# Nanobody substitutions against ribosomal protein uL24

The target is bacterial large ribosomal subunit protein uL24.

Target sequence: MRLKRGDQVQVLAGEDRGKGPAEILRVLHETGHVIVKGVNMQTKHVRRSQEDPKGGVREQEGKVHASNVLMWSDKLKRGVRLRYEVRDGKKVRVGTCGTVFD

Starting nanobody, numbered sequentially: QVQLVESGGGSVQAGGSLRLSCAASGYTSSIYAMGWFRQAPGKEREGVAALSIFSGRTYYADSVKGRFTVSLDNAKNTVYLQMNSLKPEDTALYYCAAAVRSPVFFLSVEDYAYWGQGTQVTVSA

This is the structural model for those sequences.
């Protein structure tokens, strides 16, 4: 997956469509999903356990499939697609806007 | 970081109303929730009402449901607490607070990292 924790993205689908820039908090490589700050907010009922003896209702981000986000380009103020290029002997992520990400 | 300034406190007779305001400034894009908490003399700080910035959902303590309403003016980064049908037991120092991490238990003091200095609400019989 070309997306990394800390990347700013724009959301392409669902109730949060159009939100951006929004920070990737976590990448779920096994399933091709990301957790994005403030996106897909879900109410969770937390059962009582030794880790959380109170339990209760809380709110947190759910998964977003990586195909539903694009890297945020500050230059264009929108999401852009990424490709790999070799620049100065290093493989870098480049947006269709021309911006090098990393 | 985040700065919070409360206003709107005062004295009122039982049955009256007050509206509290909390203006947020600084790094406000980090905020998940804005909450109102209160502390009466000799008691611990307790959650009163809170609003999720991202979902718009509101949460209330049982003791204030139906009487208090929390709302947000996004353009001003200001959260409000409309307090109706006030009772003497509502007398307390009211604090505005901001949570900047997920997950959030909305009425839990521990989940809020930033606090205002408080505004006094006094309800006389």
């Amino acid at each position: 997956m070309r997306l990394k924790r800390g990347d700013q993205v724009q959301v392409l689908a669902g109730e949060d469509r159009g939100k951006g820039p929004a920070e990737i908090l976590r990448v779920l490589h096994e399933t091709g999903h990301v957790i994005v700050k403030g996106v897909n907010m879900q109410t969770k009922h937390v059962r009582r356990s030794q880790e959380d003896p109170k339990g209760g209702v809380r709110e947190q981000e759910g998964k977003v499939h990586a195909s539903n986000v694009l890297m945020w380009s500050d230059k264009l103020k929108r999401g852009v697609r990424l490709r790999y290029e070799v620049r100065d002997g290093k493989k870098v992520r480049v947006g269709t806007c021309g911006t090098v990400f990393d | 970081q985040v700065q919070l300034v409360e206003s709107g406190g005062g004295s009122v007779q039982a049955g009256g109303s007050l509206r509290l305001s909390c203006a947020a400034s600084g790094y406000t894009s980090s905020i998940y929730a804005m909450g109102w908490f209160r502390q009466a003399p000799g008691k611990e700080r307790e959650g009163v009402a809170a609003l999720s910035i991202f979902s718009g959902r509101t949460y209330y303590a049982d003791s204030v449901k139906g009487r208090f309403t929390v709302s947000l003016d996004n353009a001003k980064n200001t959260v409000y607490l409309q307090m109706n049908s006030l009772k003497p037991e509502d007398t307390a120092l009211y604090y505005c607070a901001a949570a900047v991490r997920s997950p959030v238990f909305f009425l839990s003091v521990e989940d809020y990292a930033y606090w205002g200095q408080g505004t006094q609400v006094t309800v006389s019989a």

All structures and binding effects here are computed, not measured.

## Trial 1: Y32P/S55D

Does Y32P/S55D enhance binding to the target? No, predicted binding falls sharply, and the starting design remains the parent sequence.

In the parent, CDR1 Tyr32 rests against target Lys37, Met41 and Glu61 and hydrogen-bonds to Glu61, while CDR2 Ser55 hydrogen-bonds to target Glu59. The variant cannot be placed reliably. Proline lacks tyrosine's hydroxyl, and aspartate would face another acid, so either could be responsible.

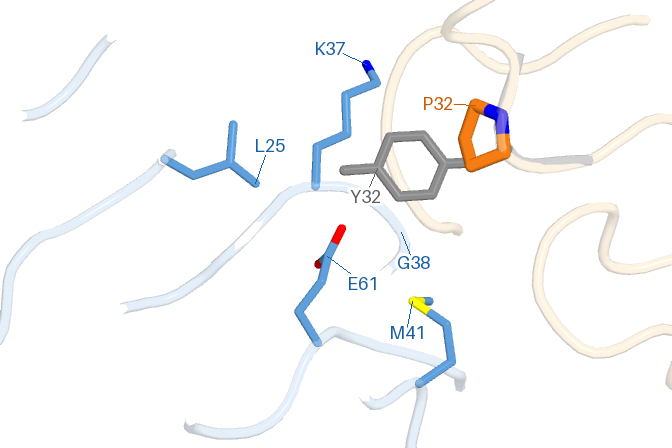
Y32P near target Lys37, Met41 and Glu61, with the variant overlaid on the earlier pose (old side chain gray, new orange, target blue). In every panel, a dashed line is a polar contact in that particular model; only those that persist from model to model count as bonds in the text.

## Trial 2: S55T/P103R

Could S55T/P103R weaken the interaction? Unlikely; it is predicted to strengthen it, and this variant becomes the parent sequence.

Binder Thr55 keeps the hydrogen bond to target Glu59 and, with its extra methyl, leans on Met41 and Glu59. In CDR3, Pro103 lay against target Arg58 and Gln60; Arg103 hydrogen-bonds to Gln60 and takes over Val104's backbone bond to Glu59. Binder Arg57 also gains a salt bridge to Glu59. These gains apparently outweigh having a positive charge beside Arg58, though neither substitution is isolated.

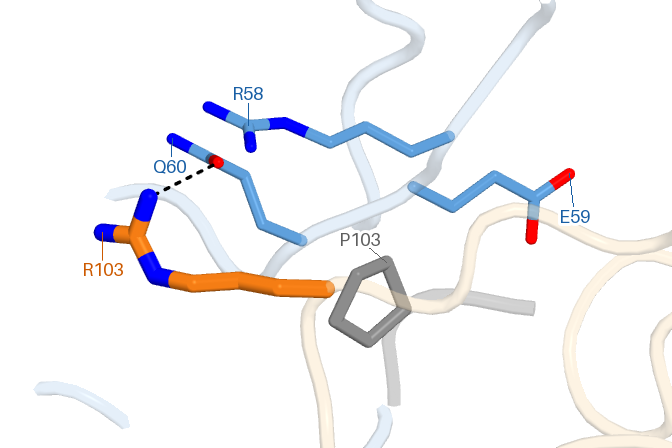
P103R beside target Arg58, Glu59 and Gln60.

## Trial 3: F54S/R57N/F105V/F106Y

Would F54S/R57N/F105V/F106Y help or hurt? Hurt, and badly, according to the prediction.

No dependable complex emerges. In the parent, Phe54 covers target Gly38 and Met41, Arg57 pairs with Glu59, Phe105 lies across Val46, Gly56 and Arg58, and Phe106 meets Arg58 and Glu59. Losing nonpolar surface and a charge together may be too much.

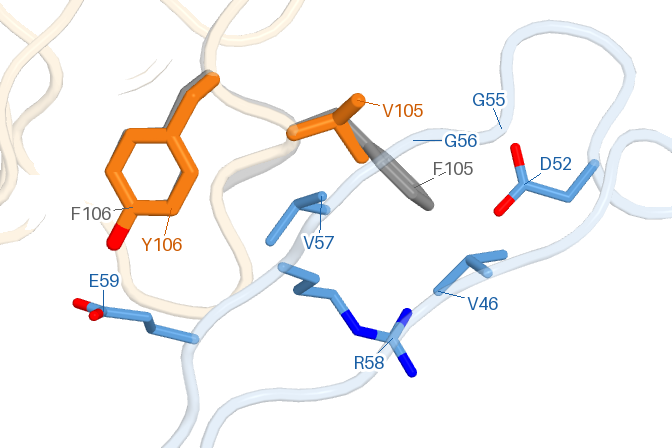
F105V and F106Y near target Val46 and Gly55 through Glu59.

## Trial 4: T55S/R103D/F105R/F106I

Does T55S/R103D/F105R/F106I enhance binding? No, predicted binding is essentially unaltered, so the parent stays.

Binder Asp103 turns the charge mismatch with target Arg58 into a salt bridge. Arg105 pairs with target Asp52, but gives up Val46 and brings its own positive charge near Arg58. Ile106 adds a backbone bond to target Val57, and Ser55 still bonds to Glu59. Gains and losses plausibly cancel.

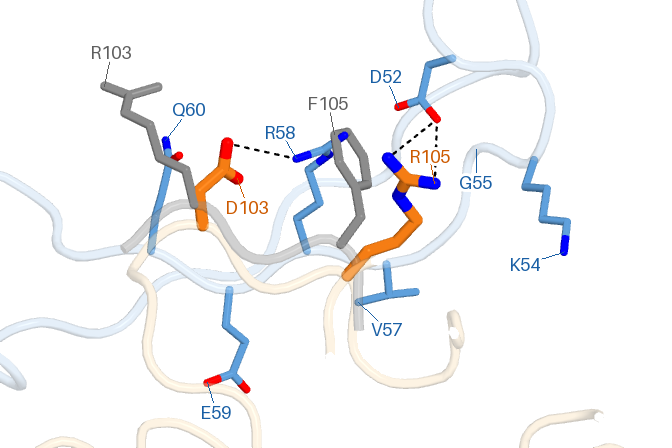
F105R and R103D near target Asp52, Arg58 and Gln60.

## Trial 5: F54A/Y59F/S102V/V104I

Could F54A/Y59F/S102V/V104I weaken the interaction? Yes, the prediction is far weaker, with no trustworthy binding arrangement.

The binder loses the hydroxyls through which Tyr59 bonds to target Glu59 and Ser102 to Glu61, along with the Phe54 ring. Val104 only grazed the target. Leaving acidic groups without hydrogen-bond donors is a likely cost, but cannot be separated from the rest.

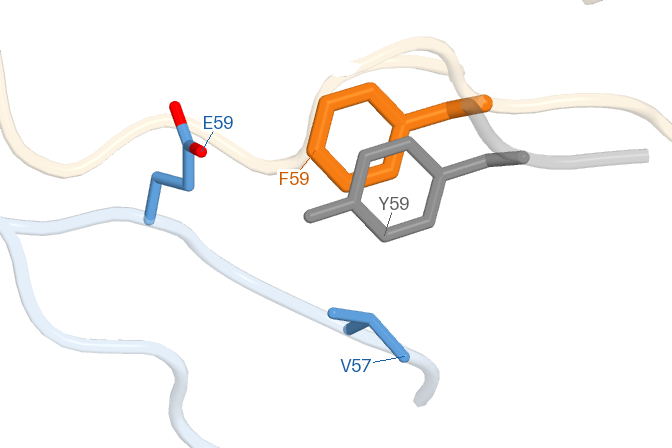
Y59F beside target Val57 and Glu59.

## Trial 6: S30D/Y32E/F54H/V104A

Would S30D/Y32E/F54H/V104A help or hurt? It is predicted to hurt.

Binder Glu32 forms a salt bridge with target Lys37 but abandons tyrosine's bond to Glu61, and binder Ser102 loses that partner too. His54 keeps target Met41 but not Gly38, while Asp30 and Ala104 make little contact. The new ion pair seems a poor trade for engaging Glu61.

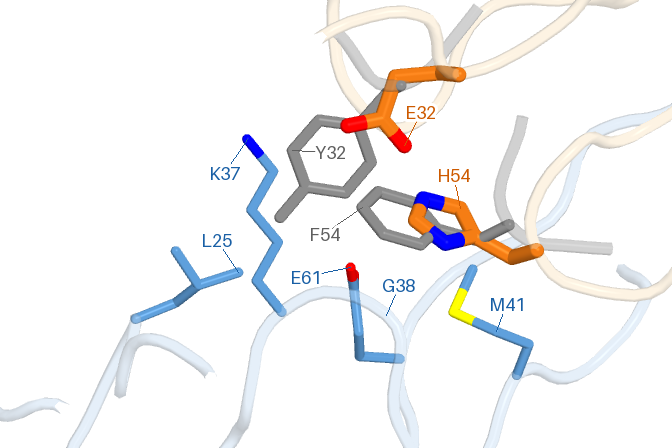
Y32E and F54H near target Lys37, Met41 and Glu61.

## Trial 7: Y32G/F54Y/T55A/V104T

Does Y32G/F54Y/T55A/V104T enhance binding? No, it greatly reduces predicted binding.

The model finds no convincing fit. Binder Gly32 has no side chain to offer target Lys37 or Glu61, and Ala55 cannot donate threonine's hydrogen bond to Glu59. These look more damaging than the similarly shaped replacements at 54 and 104, though that is an inference.

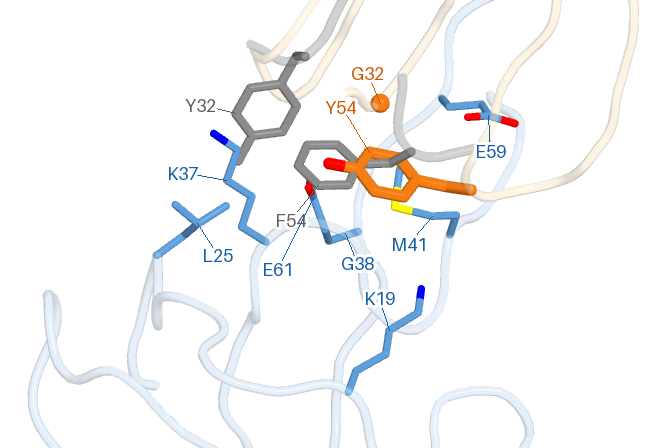
F54Y and Y32G near target Lys37, Gly38, Met41 and Glu61.

## Trial 8: S30D/F54Y

Could S30D/F54Y weaken the interaction? Unlikely; predicted binding stays similar, and the parent is kept.

Binder Ser30 only brushed target Lys37, whereas Asp30 forms a salt bridge with it. Tyr54 covers target Gly38 and Met41 as phenylalanine did. Tyrosine can evidently fit here, suggesting that trial 7 suffered from its other substitutions.

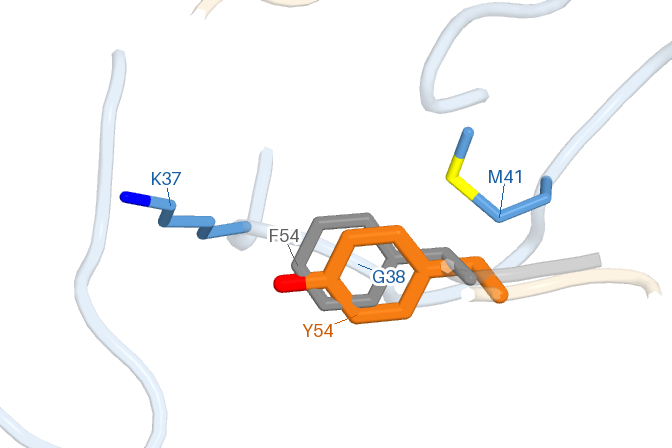
F54Y beside target Lys37, Gly38 and Met41.

## Trial 9: F106L

Would F106L help or hurt? It is predicted to help, and the variant becomes the parent sequence.

Binder Leu106 keeps phenylalanine's contacts with target Arg58 and Glu59 and adds a backbone hydrogen bond to Val57. Binder Val104 regains its backbone bond to Glu59, although Arg57 loses its salt bridge. The smaller side chain probably lets CDR3 settle against this target strand. As the only substitution, it earns the credit.

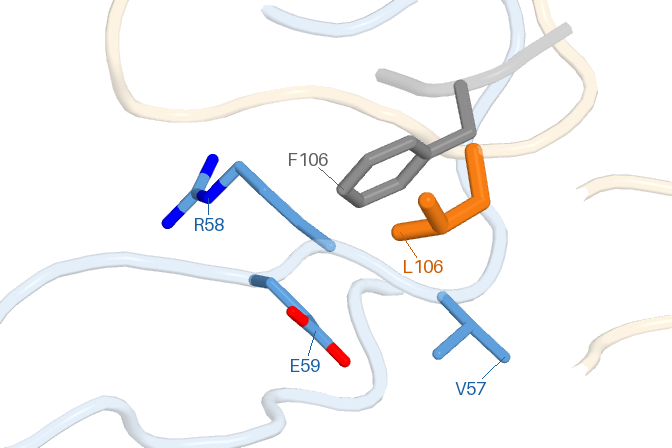
F106L along target Val57, Arg58 and Glu59.

## Trial 10: Y32W/Y59V

Does Y32W/Y59V enhance binding? No, it reduces predicted binding.

Binder Trp32 preserves the contacts with target Lys37 and Glu61 and also reaches Leu25. Val59 still touches target Val57 but loses tyrosine's packing and hydrogen bond with Glu59. That loss is the likelier cause, though a cost from the bulkier tryptophan remains possible.

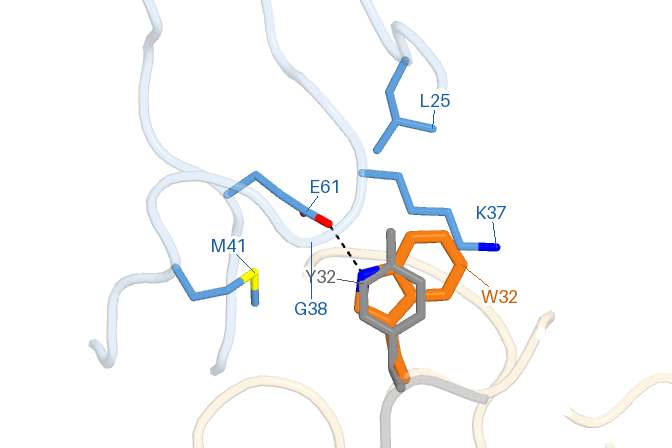
Y32W near target Leu25, Lys37 and Glu61.

## Trial 11: F54Y/L106Y

Could F54Y/L106Y weaken the interaction? Yes, it likely weakens it greatly in the prediction.

Binder Tyr106 hydrogen-bonds to target Glu59 but loses leucine's contact with Arg58 and backbone bond to Val57; binder Val104's backbone bond also disappears. Tyr54 retains target Gly38 while leaving Lys37 and Met41. Since Tyr54 was tolerated in trial 8, the ring at 106 is the stronger suspect.

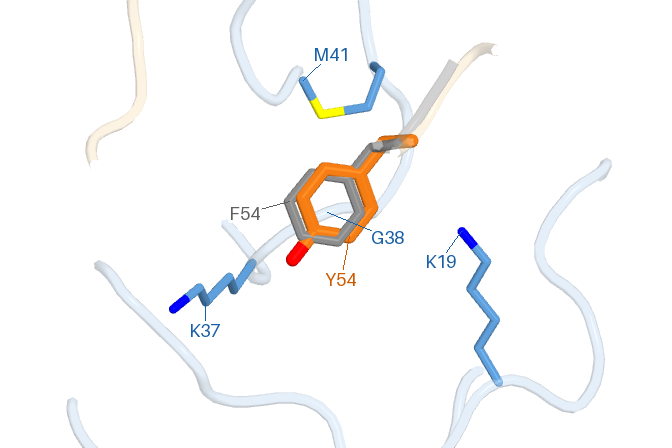
F54Y near target Lys37, Gly38 and Met41.

## Trial 12: S29F/R103Y

Would S29F/R103Y help or hurt? Neither, really, by prediction, so the parent stands.

In CDR1, Phe29 skims target Lys37 just as serine did. Binder Tyr103 still lies against target Arg58 and Gln60, shedding both the charge mismatch and the hydrogen bond to Gln60 while making a backbone bond to Glu59. Position 103 appears to accept quite different side chains.

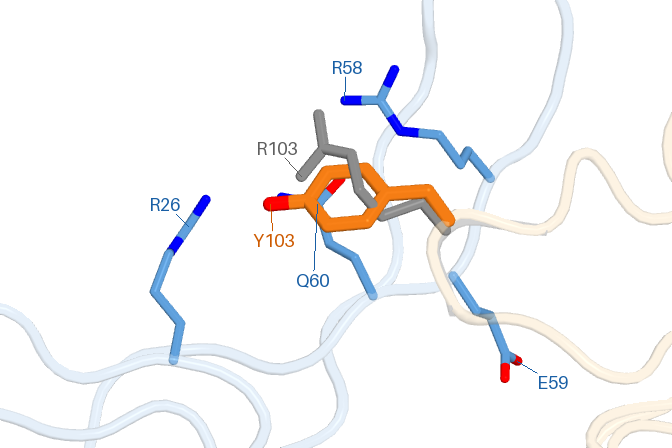
R103Y beside target Arg58, Glu59 and Gln60.

## Trial 13: T55V/R57K/Y59R/S102A

Does T55V/R57K/Y59R/S102A enhance binding? No, predicted binding drops steeply, and the binder's placement becomes uncertain.

In the parent, Thr55 and Tyr59 hydrogen-bond to target Glu59, Ser102 to Glu61, and Arg57 to Thr43. The substitutions strip away those hydroxyls. Arginine at 59 might seem suited to an acidic partner, but it does not rescue this combination.

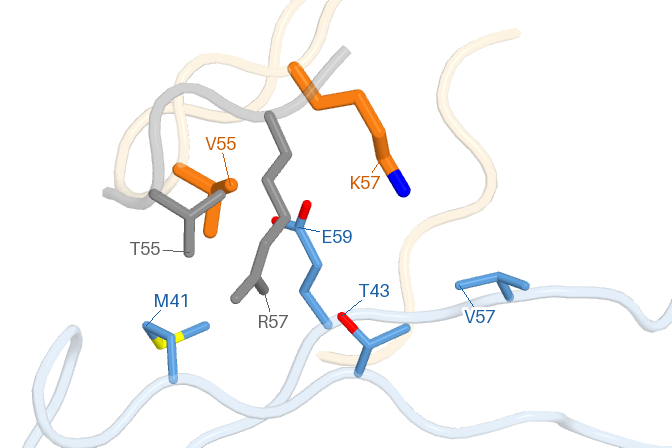
T55V and R57K near target Met41, Thr43 and Glu59.

## Trial 14: S30D/S102N/F105I/E110K

Could S30D/S102N/F105I/E110K weaken the interaction? Unlikely; the model expects it to strengthen, and all four substitutions enter the parent sequence.

Binder Asp30 pairs with target Lys37. Asn102 keeps serine's bond to target Glu61 and also touches Leu25, while Ile105 preserves most of phenylalanine's contacts, including Val46 and Arg58. In CDR3, Glu110 paired with target Lys54; Lys110 pairs with Asp52 instead. No single substitution can be credited, and the Asp30 bridge brought no net gain in trial 8.

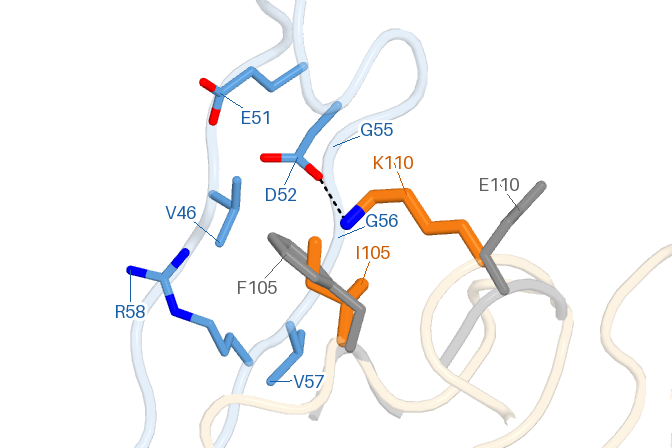
F105I and E110K near target Val46, Asp52 and Arg58.

## Trial 15: S52Y/T55Y

Would S52Y/T55Y help or hurt? It is expected to hurt severely.

Binder Ser52 and Thr55, both in CDR2, hydrogen-bond to target Glu59 in the parent. The variant yields no credible complex. Tyrosine retains a hydroxyl but holds it much farther out, so the rings probably crowd a site suited to short donors.

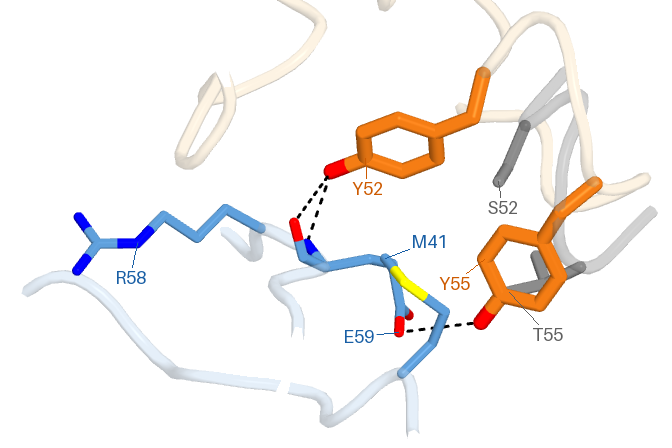
T55Y and S52Y near target Met41, Arg58 and Glu59.

## Trial 16: S52N/F54I

Does S52N/F54I enhance binding? No, predicted binding is much weaker.

Binder Asn52 keeps the bond to target Glu59 and presses against it, while Thr55 loses its packing there. Ile54 retains target Gly38 but not Lys37, and binder Asp30 loses its salt bridge. Binder Arg57 pairs with Glu59 again, without rescuing the result. Either substitution might shift CDR2 unfavorably.

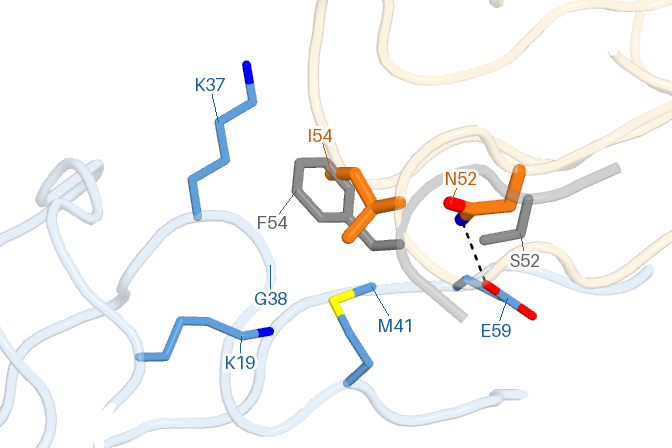
F54I and S52N near target Lys37, Gly38 and Glu59.

## Trial 17: S52N/F54L

Could S52N/F54L weaken the interaction? Yes, a large loss is predicted.

Binder Leu54 keeps phenylalanine's contacts with target Lys37 and Gly38, and Asn52 bonds to Glu59. Yet the binder again loses the Asp30 bridge and some Thr55 packing, plus Tyr32's bond to target Glu61. This trial and the previous one share both Asn52 and the missing ring at 54, so they cannot distinguish those causes.

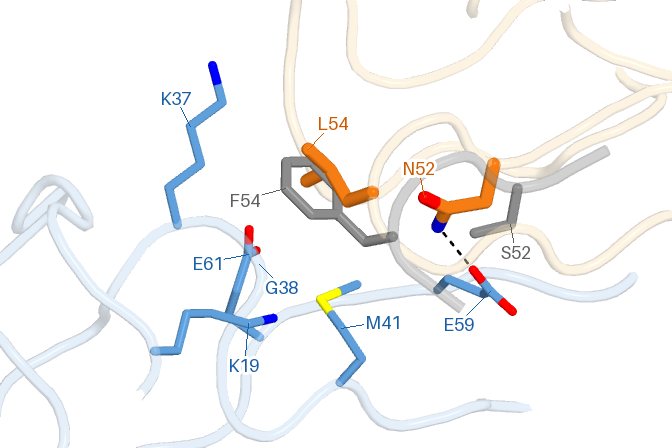
F54L and S52N near target Lys37, Gly38, Glu59 and Glu61.

## Trial 18: D111S

Would D111S help or hurt? Neither, really; predicted binding holds level, and the parent is retained.

Neither aspartate nor serine at this CDR3 position touches the target consistently. Neighboring Lys110 exchanges its salt bridge with target Asp52 for a hydrogen bond to the Glu51 backbone, suggesting that this particular ion pair is replaceable.

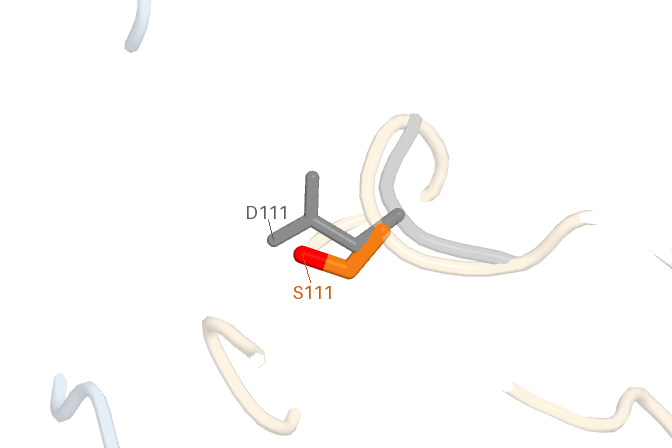
D111S, with no target residue near enough to be drawn.

## What uL24 wants from a binder

The best design comes from trial 14 and carries S30D/S55T/S102N/P103R/F105I/F106L/E110K. It is predicted to bind far better than the start, through a confidently modelled interface.

Final sequence: QVQLVESGGGSVQAGGSLRLSCAASGYTSDIYAMGWFRQAPGKEREGVAALSIFTGRTYYADSVKGRFTVSLDNAKNTVYLQMNSLKPEDTALYYCAAAVRNRVILLSVKDYAYWGQGTQVTVSA

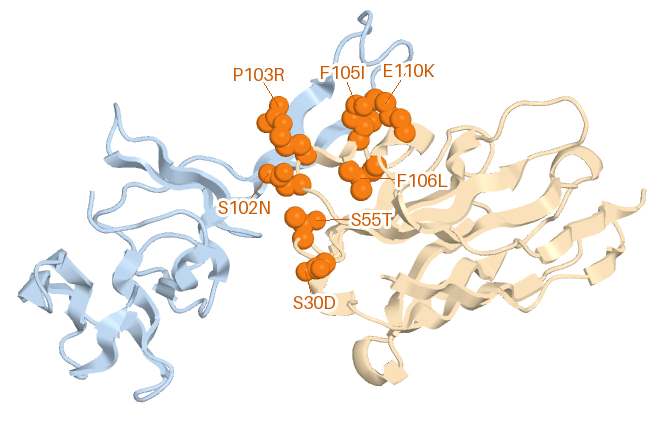
The final complex, with the target pale blue, the binder pale orange and side chains that differ from the start as orange spheres.

The predictions favor an interface built along the target strand from Val57 to Glu61. Target Glu59 takes hydrogen bonds from short hydroxyl side chains at binder 52 and 55 and from Tyr59. Target Glu61 takes them from binder Tyr32 and a small polar residue at 102, either serine or asparagine.

Binder CDR3 pairs with the same strand through backbone bonds at 103, 104 and 106. Leucine is favored over phenylalanine at 106, the only gain traced to a single substitution. Isoleucine or phenylalanine at 105 covers target Val46 and Arg58, while 103 tolerates varied chemistry. At binder 54, phenylalanine is the safest choice against target Lys37 and Gly38. Binder Asp30 and Lys110 complement target Lys37 and Asp52, although added salt bridges do not reliably improve predicted binding.

The predictions argue against removing the donors around target Glu59 and Glu61, enlarging binder 52 and 55 together, losing the aromatic ring at 54, or placing tyrosine at 106. Each of these warnings rests on substitutions tested in combination.